The starting design is an antibody Fv modelled against the ligand-binding domain-containing AsnC/Lrp transcription regulator from Actinomycetes. Its heavy chain (HC) loops cover a target loop and the neighbouring helices, while the light chain (LC) sits alongside one of those helices.

Target sequence: MIRGFYTDLDPVAVGLPLQAMIAVNLQSSARGRIRNFIQQIRRKPQVMDVYFLAGPDDFILHVAARDTEDLRSFVVENLNADADVAGTQTSLIFEHLRGAAPL

Starting design: VH: EVQLVQSGAEVKKPGASVKVSCKASGYNIINHYIHWVRQAPGQGLEWIGGISPFNGRTVYRRKFQGRVTMTADTSTSTVYMELSSLRSEDTAVYYCARETLGKGFDVWGQGTLVTVSS VL: DVQVTQSPSSLSASVGDRVTITCRSSQSIDDEDGVNYFSWYLHKPGKAPQLLIYEISNRASGVPDRFSGSGSGTDFTLTISSLQPEDFATYYCMQLLGDLVTFGQGTKVEIK

The predicted pose of the binder on its target:
Amino acid sequence: MIRGFYTDLDPVAVGLPLQAMIAVNLQSSARGRIRNFIQQIRRKPQVMDVYFLAGPDDFILHVAARDTEDLRSFVVENLNADADVAGTQTSLIFEHLRGAAPL
Amino acid sequence: EVQLVQSGAEVKKPGASVKVSCKASGYNIINHYIHWVRQAPGQGLEWIGGISPFNGRTVYRRKFQGRVTMTADTSTSTVYMELSSLRSEDTAVYYCARETLGKGFDVWGQGTLVTVSS
Amino acid sequence: DVQVTQSPSSLSASVGDRVTITCRSSQSIDDEDGVNYFSWYLHKPGKAPQLLIYEISNRASGVPDRFSGSGSGTDFTLTISSLQPEDFATYYCMQLLGDLVTFGQGTKVEIK
Repeated sequence: MIRGFYTDLDPVAVGLPLQAMIAVNLQSSARGRIRNFIQQIRRKPQVMDVYFLAGPDDFILHVAARDTEDLRSFVVENLNADADVAGTQTSLIFEHLRGAAPL
Repeated sequence: EVQLVQSGAEVKKPGASVKVSCKASGYNIINHYIHWVRQAPGQGLEWIGGISPFNGRTVYRRKFQGRVTMTADTSTSTVYMELSSLRSEDTAVYYCARETLGKGFDVWGQGTLVTVSS
Repeated sequence: DVQVTQSPSSLSASVGDRVTITCRSSQSIDDEDGVNYFSWYLHKPGKAPQLLIYEISNRASGVPDRFSGSGSGTDFTLTISSLQPEDFATYYCMQLLGDLVTFGQGTKVEIK
């Protein structure tokens, strides 16, 4: 079954050469508001995907940015400044490859 | 320390255009949407539209589609709203406001009075 | 488009009174996959609007405990438990749904 057809934009071609995965943990007191957090962070145009996880981290965000200063300010202003966020860990993506025959 | 400072009052004739500026300081403007809201005399708050300075994406209330243009200049940390084909009912105070994740419109500019009279 | 109906349009009250303002949205905040939140603002003549309540029930920084918000679905309420002299103002609710913003028409709270 084909789920649909989507444009797959290259972030580098649109001036966003830097990509990162950001692991996010929420404060335990904020877990009742997880859905609201997901809906709000999905609205940020830097956010390409959100992965809600089982395990030690609550979410992983896939983000794109122009440069390292813009990535840092995204983390500071949108995540670390939020009282509901307990911590973040940012990993730069050196390469993203799709599987050759995923299904 | 986060501030939005708007350009000064404007007096315009019907049919003209007005361009209001909103200069941000104390944060990186690409991280927040900026919205424009107006209040006509004796009326409530009316949302006009919003812009992401990150990529220039705009959303306008249908009522203003075709007459409003919002732009951003990240090098000067400034957002602009231009309203064309002005009418007397466009007389209002125009505000810019910053949207913060999950927190609504937390920082507002001081407002810009636009008066449209013949 | 979403419509938000706010009531009453005005009220008169004395210092110490409990004041309740309601908003009803034409579209439930529970119905959609997109961004959907509800907030309350205070507006005094000659001043910029001020955020009071975000995400239905959370007080913004510096907002006194006498302000509380509640609601779900289409019905939302701002309550001022004991009105103070500085609380005489116009109050607005706001819904953000997807990328679209809608304000209620406002409630003017006047001294009796």

Numbering runs sequentially along each chain, not by an antibody scheme. Binder residues always carry HC or LC, and all others belong to the target.

In CDR-H1, HC Asn28, HC Ile30 and HC Asn31 spread hydrogen bonds over Lys44, Gln46, Asp70, Ser73 and Glu77. HC Phe54 covers Leu16, Pro45 and Gln46, and HC Leu101 lies against Phe37, Gln40, Ile41 and Lys44. Arg43 forms salt bridges with HC Glu99 and LC Asp99. All structures and outcomes here are computed predictions, untested by experiment.

## HC His32 to Phe

HC His32, in CDR-H1, only grazes Lys44 and Glu77. What happens when it becomes Phe?

The mutation is computed to be favorable, and this mutant becomes the running best. The new ring rests against Glu77, a packing contact that HC Asn31 gives up, and LC Val35 gains contact with Gln39. A nonpolar ring probably suits the carbon stretch of the glutamate side chain better than histidine does.

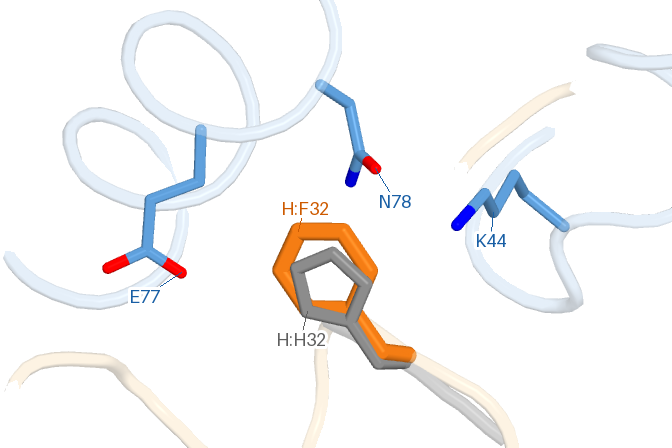
HC His32 to Phe beside Lys44, Glu77 and Asn78, with the old side chain gray, the new one orange and target residues blue. Here and below, any dashes link polar atoms that lie close in one sampled model; the discussion ignores those that don't recur across predictions.

## HC Gly102 to His

In CDR-H3, HC Gly102 hydrogen-bonds to Gln40 through its backbone. What does a His side chain do here?

It is predicted to make little difference, so the running best stays. The histidine bonds to Gln40 and Asp82 and leans on the latter. However, HC Lys103 now lies near the similarly positive Arg43, which loses its salt bridge to HC Glu99 and its packing with HC Tyr33. Gains and losses plausibly cancel.

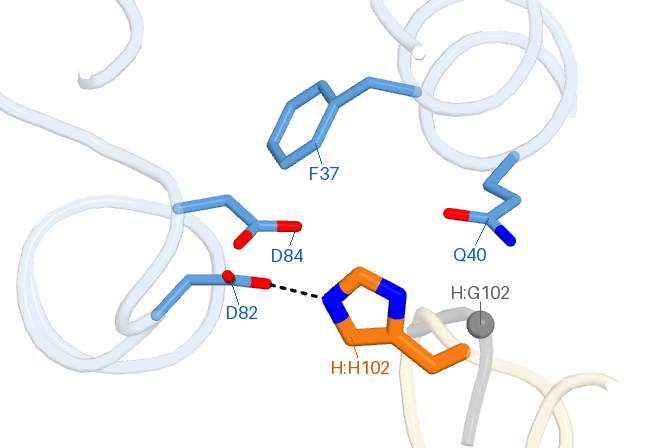
HC Gly102 to His, with Phe37, Gln40, Asp82 and Asp84.

## HC Lys103 to Val and HC Phe105 to Leu

Neither CDR-H3 residue keeps a lasting contact with the target. Does replacing them with Val and Leu matter?

The pair is predicted to be harmless but brings no gain, and it is not kept. Neither new side chain engages the target, which may explain the indifference, although the backbone of LC Gly98 picks up a hydrogen bond to Arg43.

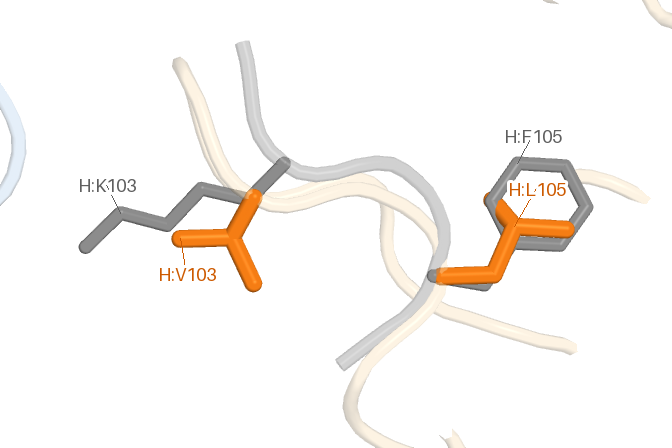
HC Lys103 to Val and HC Phe105 to Leu, with no target residue near enough to draw.

## HC Ile30 to Asn

HC Ile30 bonds to Gln46 through its backbone and rests against Asp70. How does a polar Asn fare next to that acid?

This mutation is expected to reduce affinity and is dropped. The backbone bond survives, but the packing against Asp70 goes and no new hydrogen bond replaces it. Even beside a charged residue, a well-fitting nonpolar side chain can apparently be worth more than a polar one.

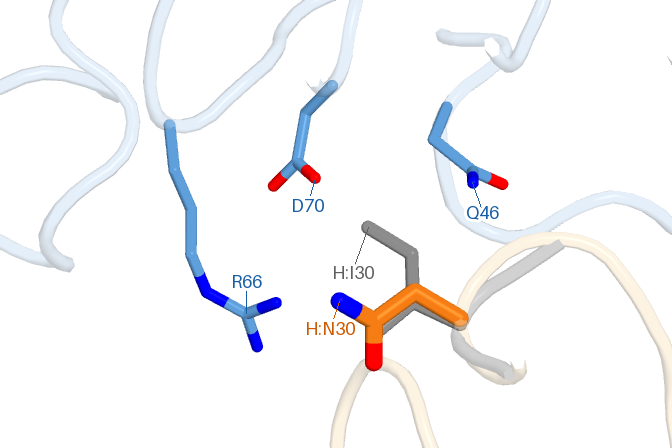
HC Ile30 to Asn, with Gln46, Arg66 and Asp70.

## HC Asn55 to Trp

HC Asn55, in CDR-H2, just brushes Pro45. What comes of putting a much larger Trp there?

The mutant is computed to be strongly unfavorable and is discarded. It cannot be placed reliably on the target, so there are no new contacts to read. The indole may simply be too bulky for this spot.

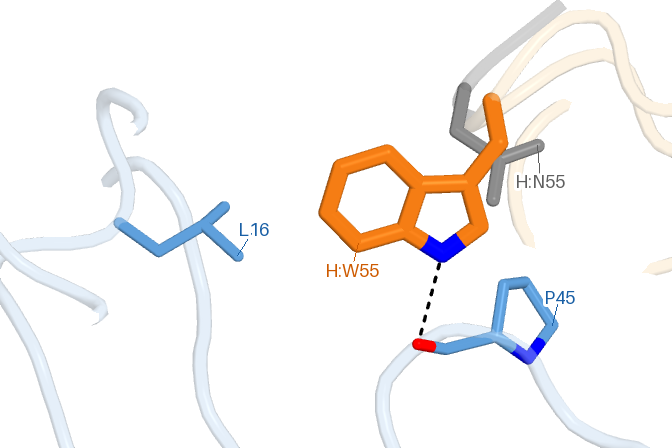
HC Asn55 to Trp, with Leu16 and Pro45.

## HC Ser52 to Arg and LC Asn36 to Leu

HC Ser52 has marginal contact with Pro45, as LC Asn36 does with the target's own Asn36. How does the design respond to Arg and Leu in their places?

Together they are predicted to be very harmful, and neither is kept. No dependable binding arrangement emerges. A long, positive arginine could crowd Pro45 or be repelled by Arg43 and Lys44, but its effect cannot be separated from that of the LC mutation.

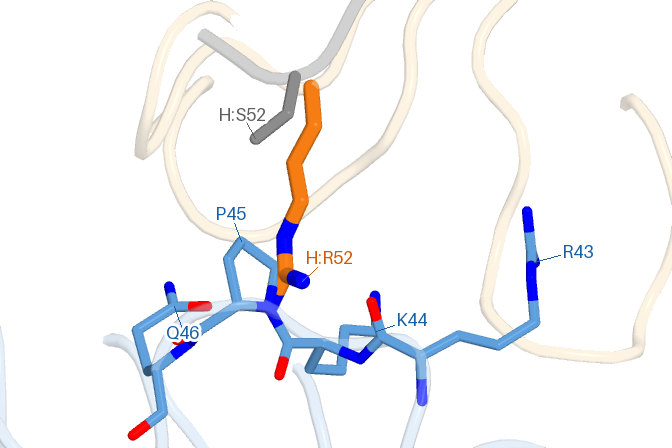
HC Ser52 to Arg, laid onto the earlier design's pose, with Arg43, Lys44, Pro45 and Gln46.

## HC Tyr27 to Val and LC Glu55 to Ile

HC Tyr27 skims Glu77, while LC Glu55 in CDR-L2 hydrogen-bonds to the target's Asn36 and Gln40. What if they become the branched, nonpolar Val and Ile?

The mutations are expected to reduce affinity sharply, so the running best stands. The valine does pack against Glu77, but the isoleucine cannot make the glutamate's hydrogen bonds and hardly reaches the two amides. Those lost bonds may be the cost, or the tyrosine may have been supporting the shape of CDR-H1.

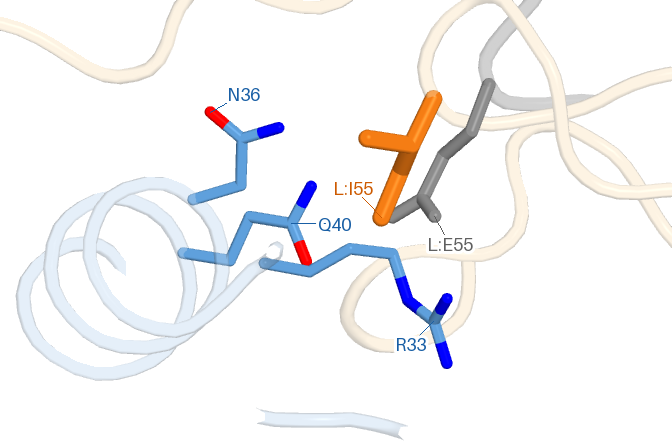
LC Glu55 to Ile, with the target's Arg33, Asn36 and Gln40.

## HC Phe32 to Trp and LC Asn36 to Gly

HC Phe32 lies against Glu77, and LC Asn36 scarcely meets the target's Asn36. Where does enlarging the first to Trp and trimming the second to Gly lead?

The combination is computed to be unfavorable and is set aside. Trp keeps the packing and adds a hydrogen bond to Glu77, HC Lys103 bridges to Asp82, and LC Leu96 meets Arg43. The new glycine only grazes Gln40. Two hydrogen bonds disappear, from HC Gly102 to Gln40 and from LC Glu55 to the target's Asn36. These losses may outweigh the gains, and either mutation could be responsible.

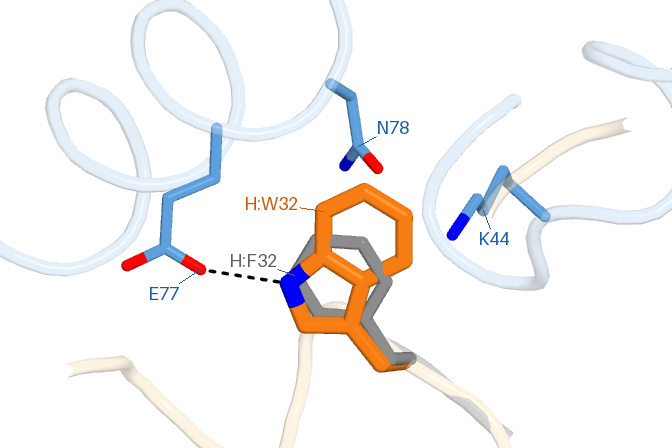
HC Phe32 to Trp, with Lys44, Glu77 and Asn78.

## HC Gly102 to His and HC Lys103 to Val

HC Gly102 offers Gln40 a backbone hydrogen bond, and HC Lys103 has no stable partner on the target. What do His and Val, seen before in separate mutants, do side by side?

This pairing is predicted to be helpful and becomes the running best. The histidine again bonds to Gln40 and Asp82, while the valine lightly touches Arg43. LC Glu55 loses its bond to the target's Asn36, but this time the HC Glu99 salt bridge survives. Removing the lysine's charge probably lets the histidine make its contacts without disturbing Arg43.

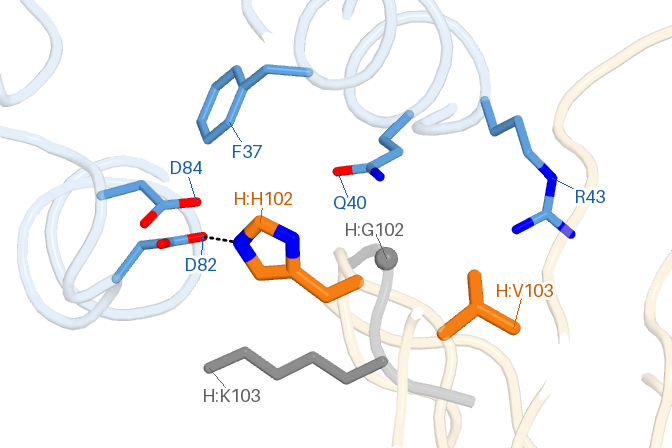
HC Gly102 to His and HC Lys103 to Val, with Phe37, Gln40, Arg43, Asp82 and Asp84.

## HC Phe54 to Asn and LC Leu96 to Gln

HC Phe54 spans Leu16, Pro45 and Gln46, and LC Leu96 in CDR-L3 is at the fringe of Arg43. How do the amides Asn and Gln compare?

The mutant is predicted to be harmful and goes no further. HC Asn54 reaches only Pro45, and the glutamine stays peripheral. Elsewhere, gains include a salt bridge from LC Glu55 to Arg33, while HC His102 loses its bond to Gln40. Uncovering the nonpolar Leu16 is a likely cost, though neither mutation is tested alone.

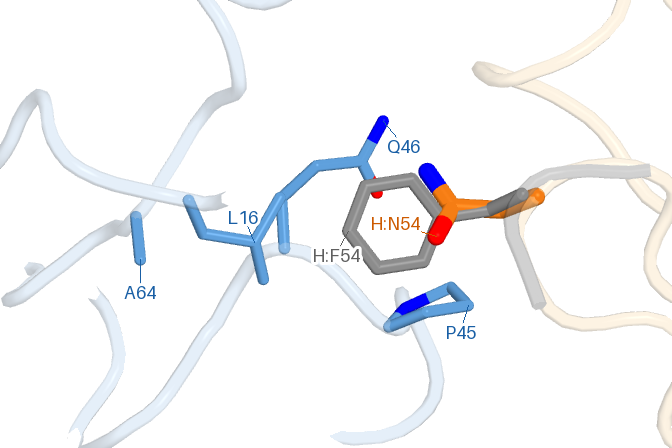
HC Phe54 to Asn, with Leu16, Pro45, Gln46 and Ala64.

## LC Gly34 to Glu

LC Gly34, in CDR-L1, has no regular contact with the target. Does a negatively charged Glu change anything?

Affinity is expected to stay about the same, and the mutation is not adopted. The glutamate itself finds no partner. LC Glu32 gains a salt bridge to Arg35 and LC Leu96 settles against Arg43, but these contacts seem to add little.

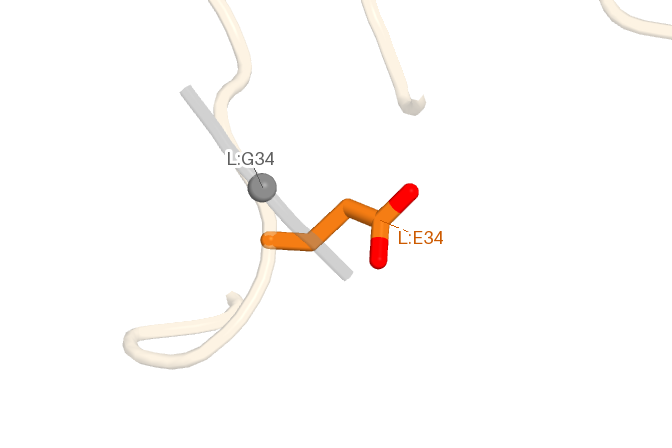
LC Gly34 to Glu, with no target residue within drawing range.

## HC Tyr27 to Arg and LC Leu96 to Gln

HC Tyr27 only just reaches Glu77, and LC Leu96 only just reaches Arg43. What follows from placing Arg near the acid and Gln near the base?

The result is computed to be highly unfavorable, leaving the running best unchanged. The arginine makes no lasting contact, and the glutamine remains marginal. Despite new LC contacts with the target's Arg33 and Asn36, HC Asn28 loses its hold on Asp70 and Ser73. Both mutants lacking HC Tyr27 fare badly, suggesting that it positions CDR-H1, although each carries a second mutation.

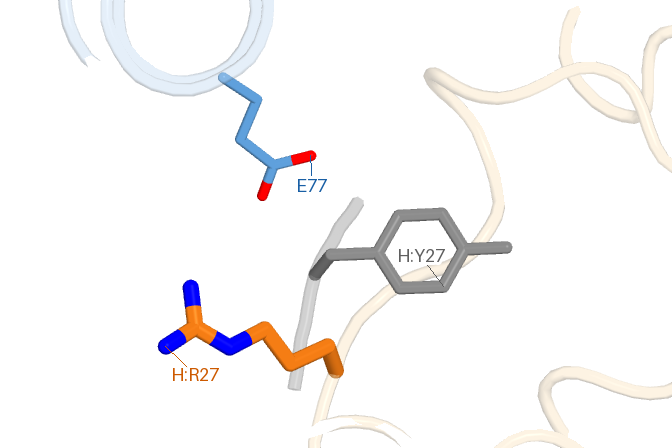
HC Tyr27 to Arg, with Glu77.

## HC Phe105 to Leu

HC Phe105 makes no persistent contact with the target. What does Leu do here on its own?

It is predicted to be harmless, with no advantage, so Phe stays. The leucine does not engage the target either, and the position appears to tolerate both nonpolar side chains.

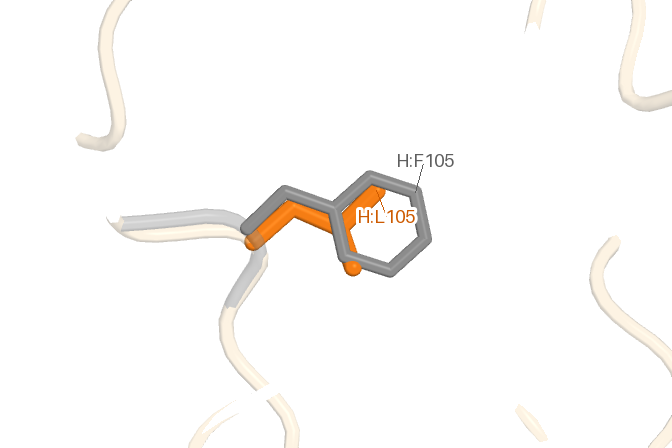
HC Phe105 to Leu, with no target residue close enough to show.

## HC Phe54 to Gly and HC Asn55 to Pro

HC Phe54 covers Leu16, Pro45 and Gln46, with HC Asn55 at the edge of Pro45. How does CDR-H2 perform with Gly and Pro instead?

These mutations are expected to reduce affinity and are left behind. The proline packs against Pro45, but the glycine retains none of the ring's contacts. A few contacts form around the target's Asn36 and Gln40, while hydrogen bonds to Gln40, Gln46 and Asn78 are lost. The missing ring is again a plausible cause, as is an altered loop shape.

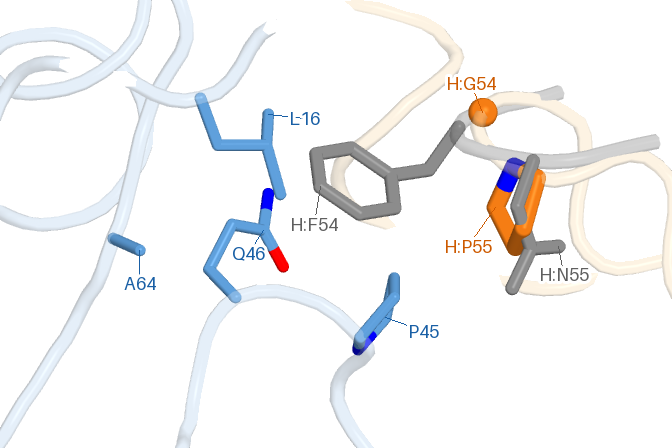
HC Phe54 to Gly and HC Asn55 to Pro, with Leu16, Pro45, Gln46 and Ala64.

## HC Asn31 to Glu and HC Glu99 to Asp

HC Asn31 hydrogen-bonds to Lys44, Gln46, Ser73, Glu77 and Asn78 and touches Phe74, while HC Glu99 pairs with Arg43. What happens with Glu at the first site and the shorter Asp at the second?

The mutant is predicted to be severely harmful and is rejected. Its position on the target is too uncertain to assign contacts. Glu would remove a hydrogen-bond donor and bring negative charge beside Glu77, and Asp might fall short of Arg43. Either could account for the result.

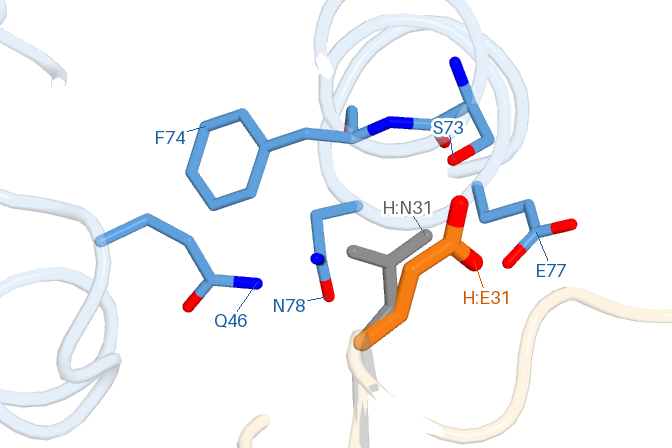
HC Asn31 to Glu, laid onto the earlier design's pose, with Gln46, Ser73, Phe74, Glu77 and Asn78.

## HC Asp106 to Gly and LC Phe38 to Leu

Neither HC Asp106 in CDR-H3 nor LC Phe38 in CDR-L1 is in steady contact with the target. What is the effect of changing them to Gly and Leu?

The pair is expected to enhance affinity and becomes the running best. The new residues also stay off the target, but HC Leu101 trades Phe37, Gln40 and Ile41 for Asn78, Ala81 and Asp82. The benefit seems indirect, perhaps from a resettling of CDR-H3, and cannot be assigned to either mutation alone.

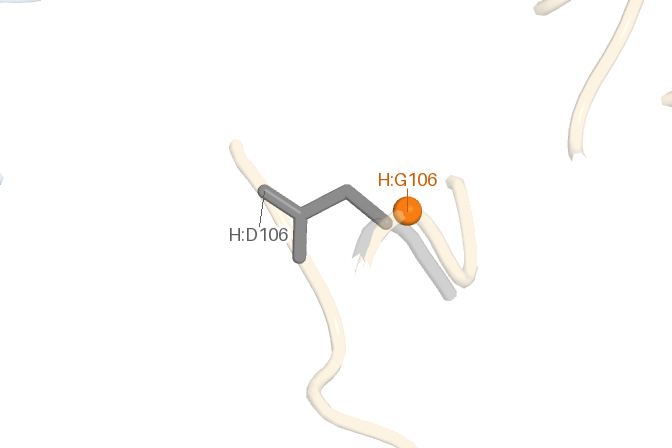
HC Asp106 to Gly, with no target residue near enough to appear.

## HC Asn31 to Pro and HC Ser52 to Gly

HC Asn31 still bonds to Lys44, Gln46, Ser73, Glu77 and Asn78, and HC Ser52 brushes Pro45. How do Pro and Gly fare in their places?

They are computed to be very unfavorable and are not retained. No trustworthy placement on the target is found. Proline lacks both the side-chain amide and the backbone NH, so it would probably break up the hydrogen-bond network, though the glycine may contribute too.

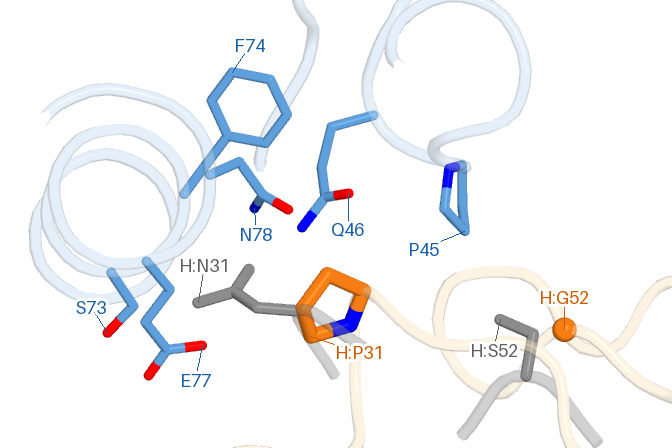
HC Asn31 to Pro and HC Ser52 to Gly, with Pro45, Gln46, Ser73, Phe74, Glu77 and Asn78.

## What the predictions favor

The overall best design carries HC His32 to Phe, HC Gly102 to His, HC Lys103 to Val, HC Asp106 to Gly and LC Phe38 to Leu. It is computed to be far more favorable than the start, with a confidently modelled interface.

Final design: VH: EVQLVQSGAEVKKPGASVKVSCKASGYNIINFYIHWVRQAPGQGLEWIGGISPFNGRTVYRRKFQGRVTMTADTSTSTVYMELSSLRSEDTAVYYCARETLHVGFGVWGQGTLVTVSS VL: DVQVTQSPSSLSASVGDRVTITCRSSQSIDDEDGVNYLSWYLHKPGKAPQLLIYEISNRASGVPDRFSGSGSGTDFTLTISSLQPEDFATYYCMQLLGDLVTFGQGTKVEIK

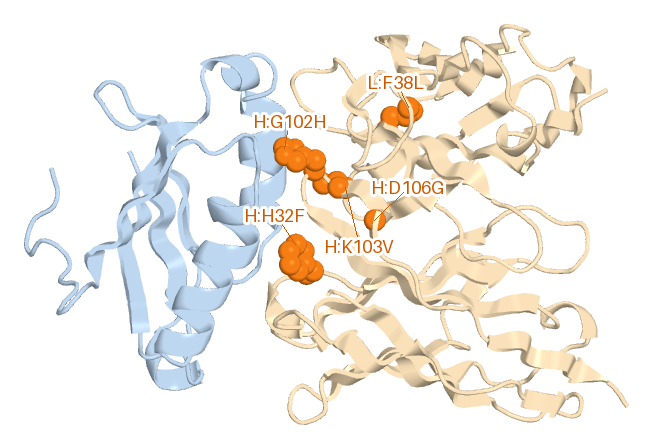
The whole final complex, with the target pale blue, the binder pale orange and side chains that differ from the start as orange spheres.

The predictions favor a CDR-H1 that combines hydrogen bonding with close packing. HC Asn28 and HC Asn31 supply small, neutral amides for Gln46, Asp70, Ser73 and Glu77, while nonpolar HC Ile30 and HC Phe32 lie against the two acids. In CDR-H2, the ring of HC Phe54 appears to suit Leu16 and Pro45.

Around Arg43, the favored designs keep the acids HC Glu99 and LC Asp99, along with HC Tyr33. HC His102 reaches Asp82, and helps when uncharged Val replaces HC Lys103. HC Leu101 provides nonpolar packing, and smaller residues at HC 106 and LC 38, taken together, seem to help from outside the interface.

The predictions argue against Asn at HC 30 and Trp at HC 55. Less directly, since the evidence comes from paired mutations, they also discourage replacing HC Tyr27, HC Asn31, HC Ser52, HC Phe54 or LC Asn36, and making LC Glu55 nonpolar.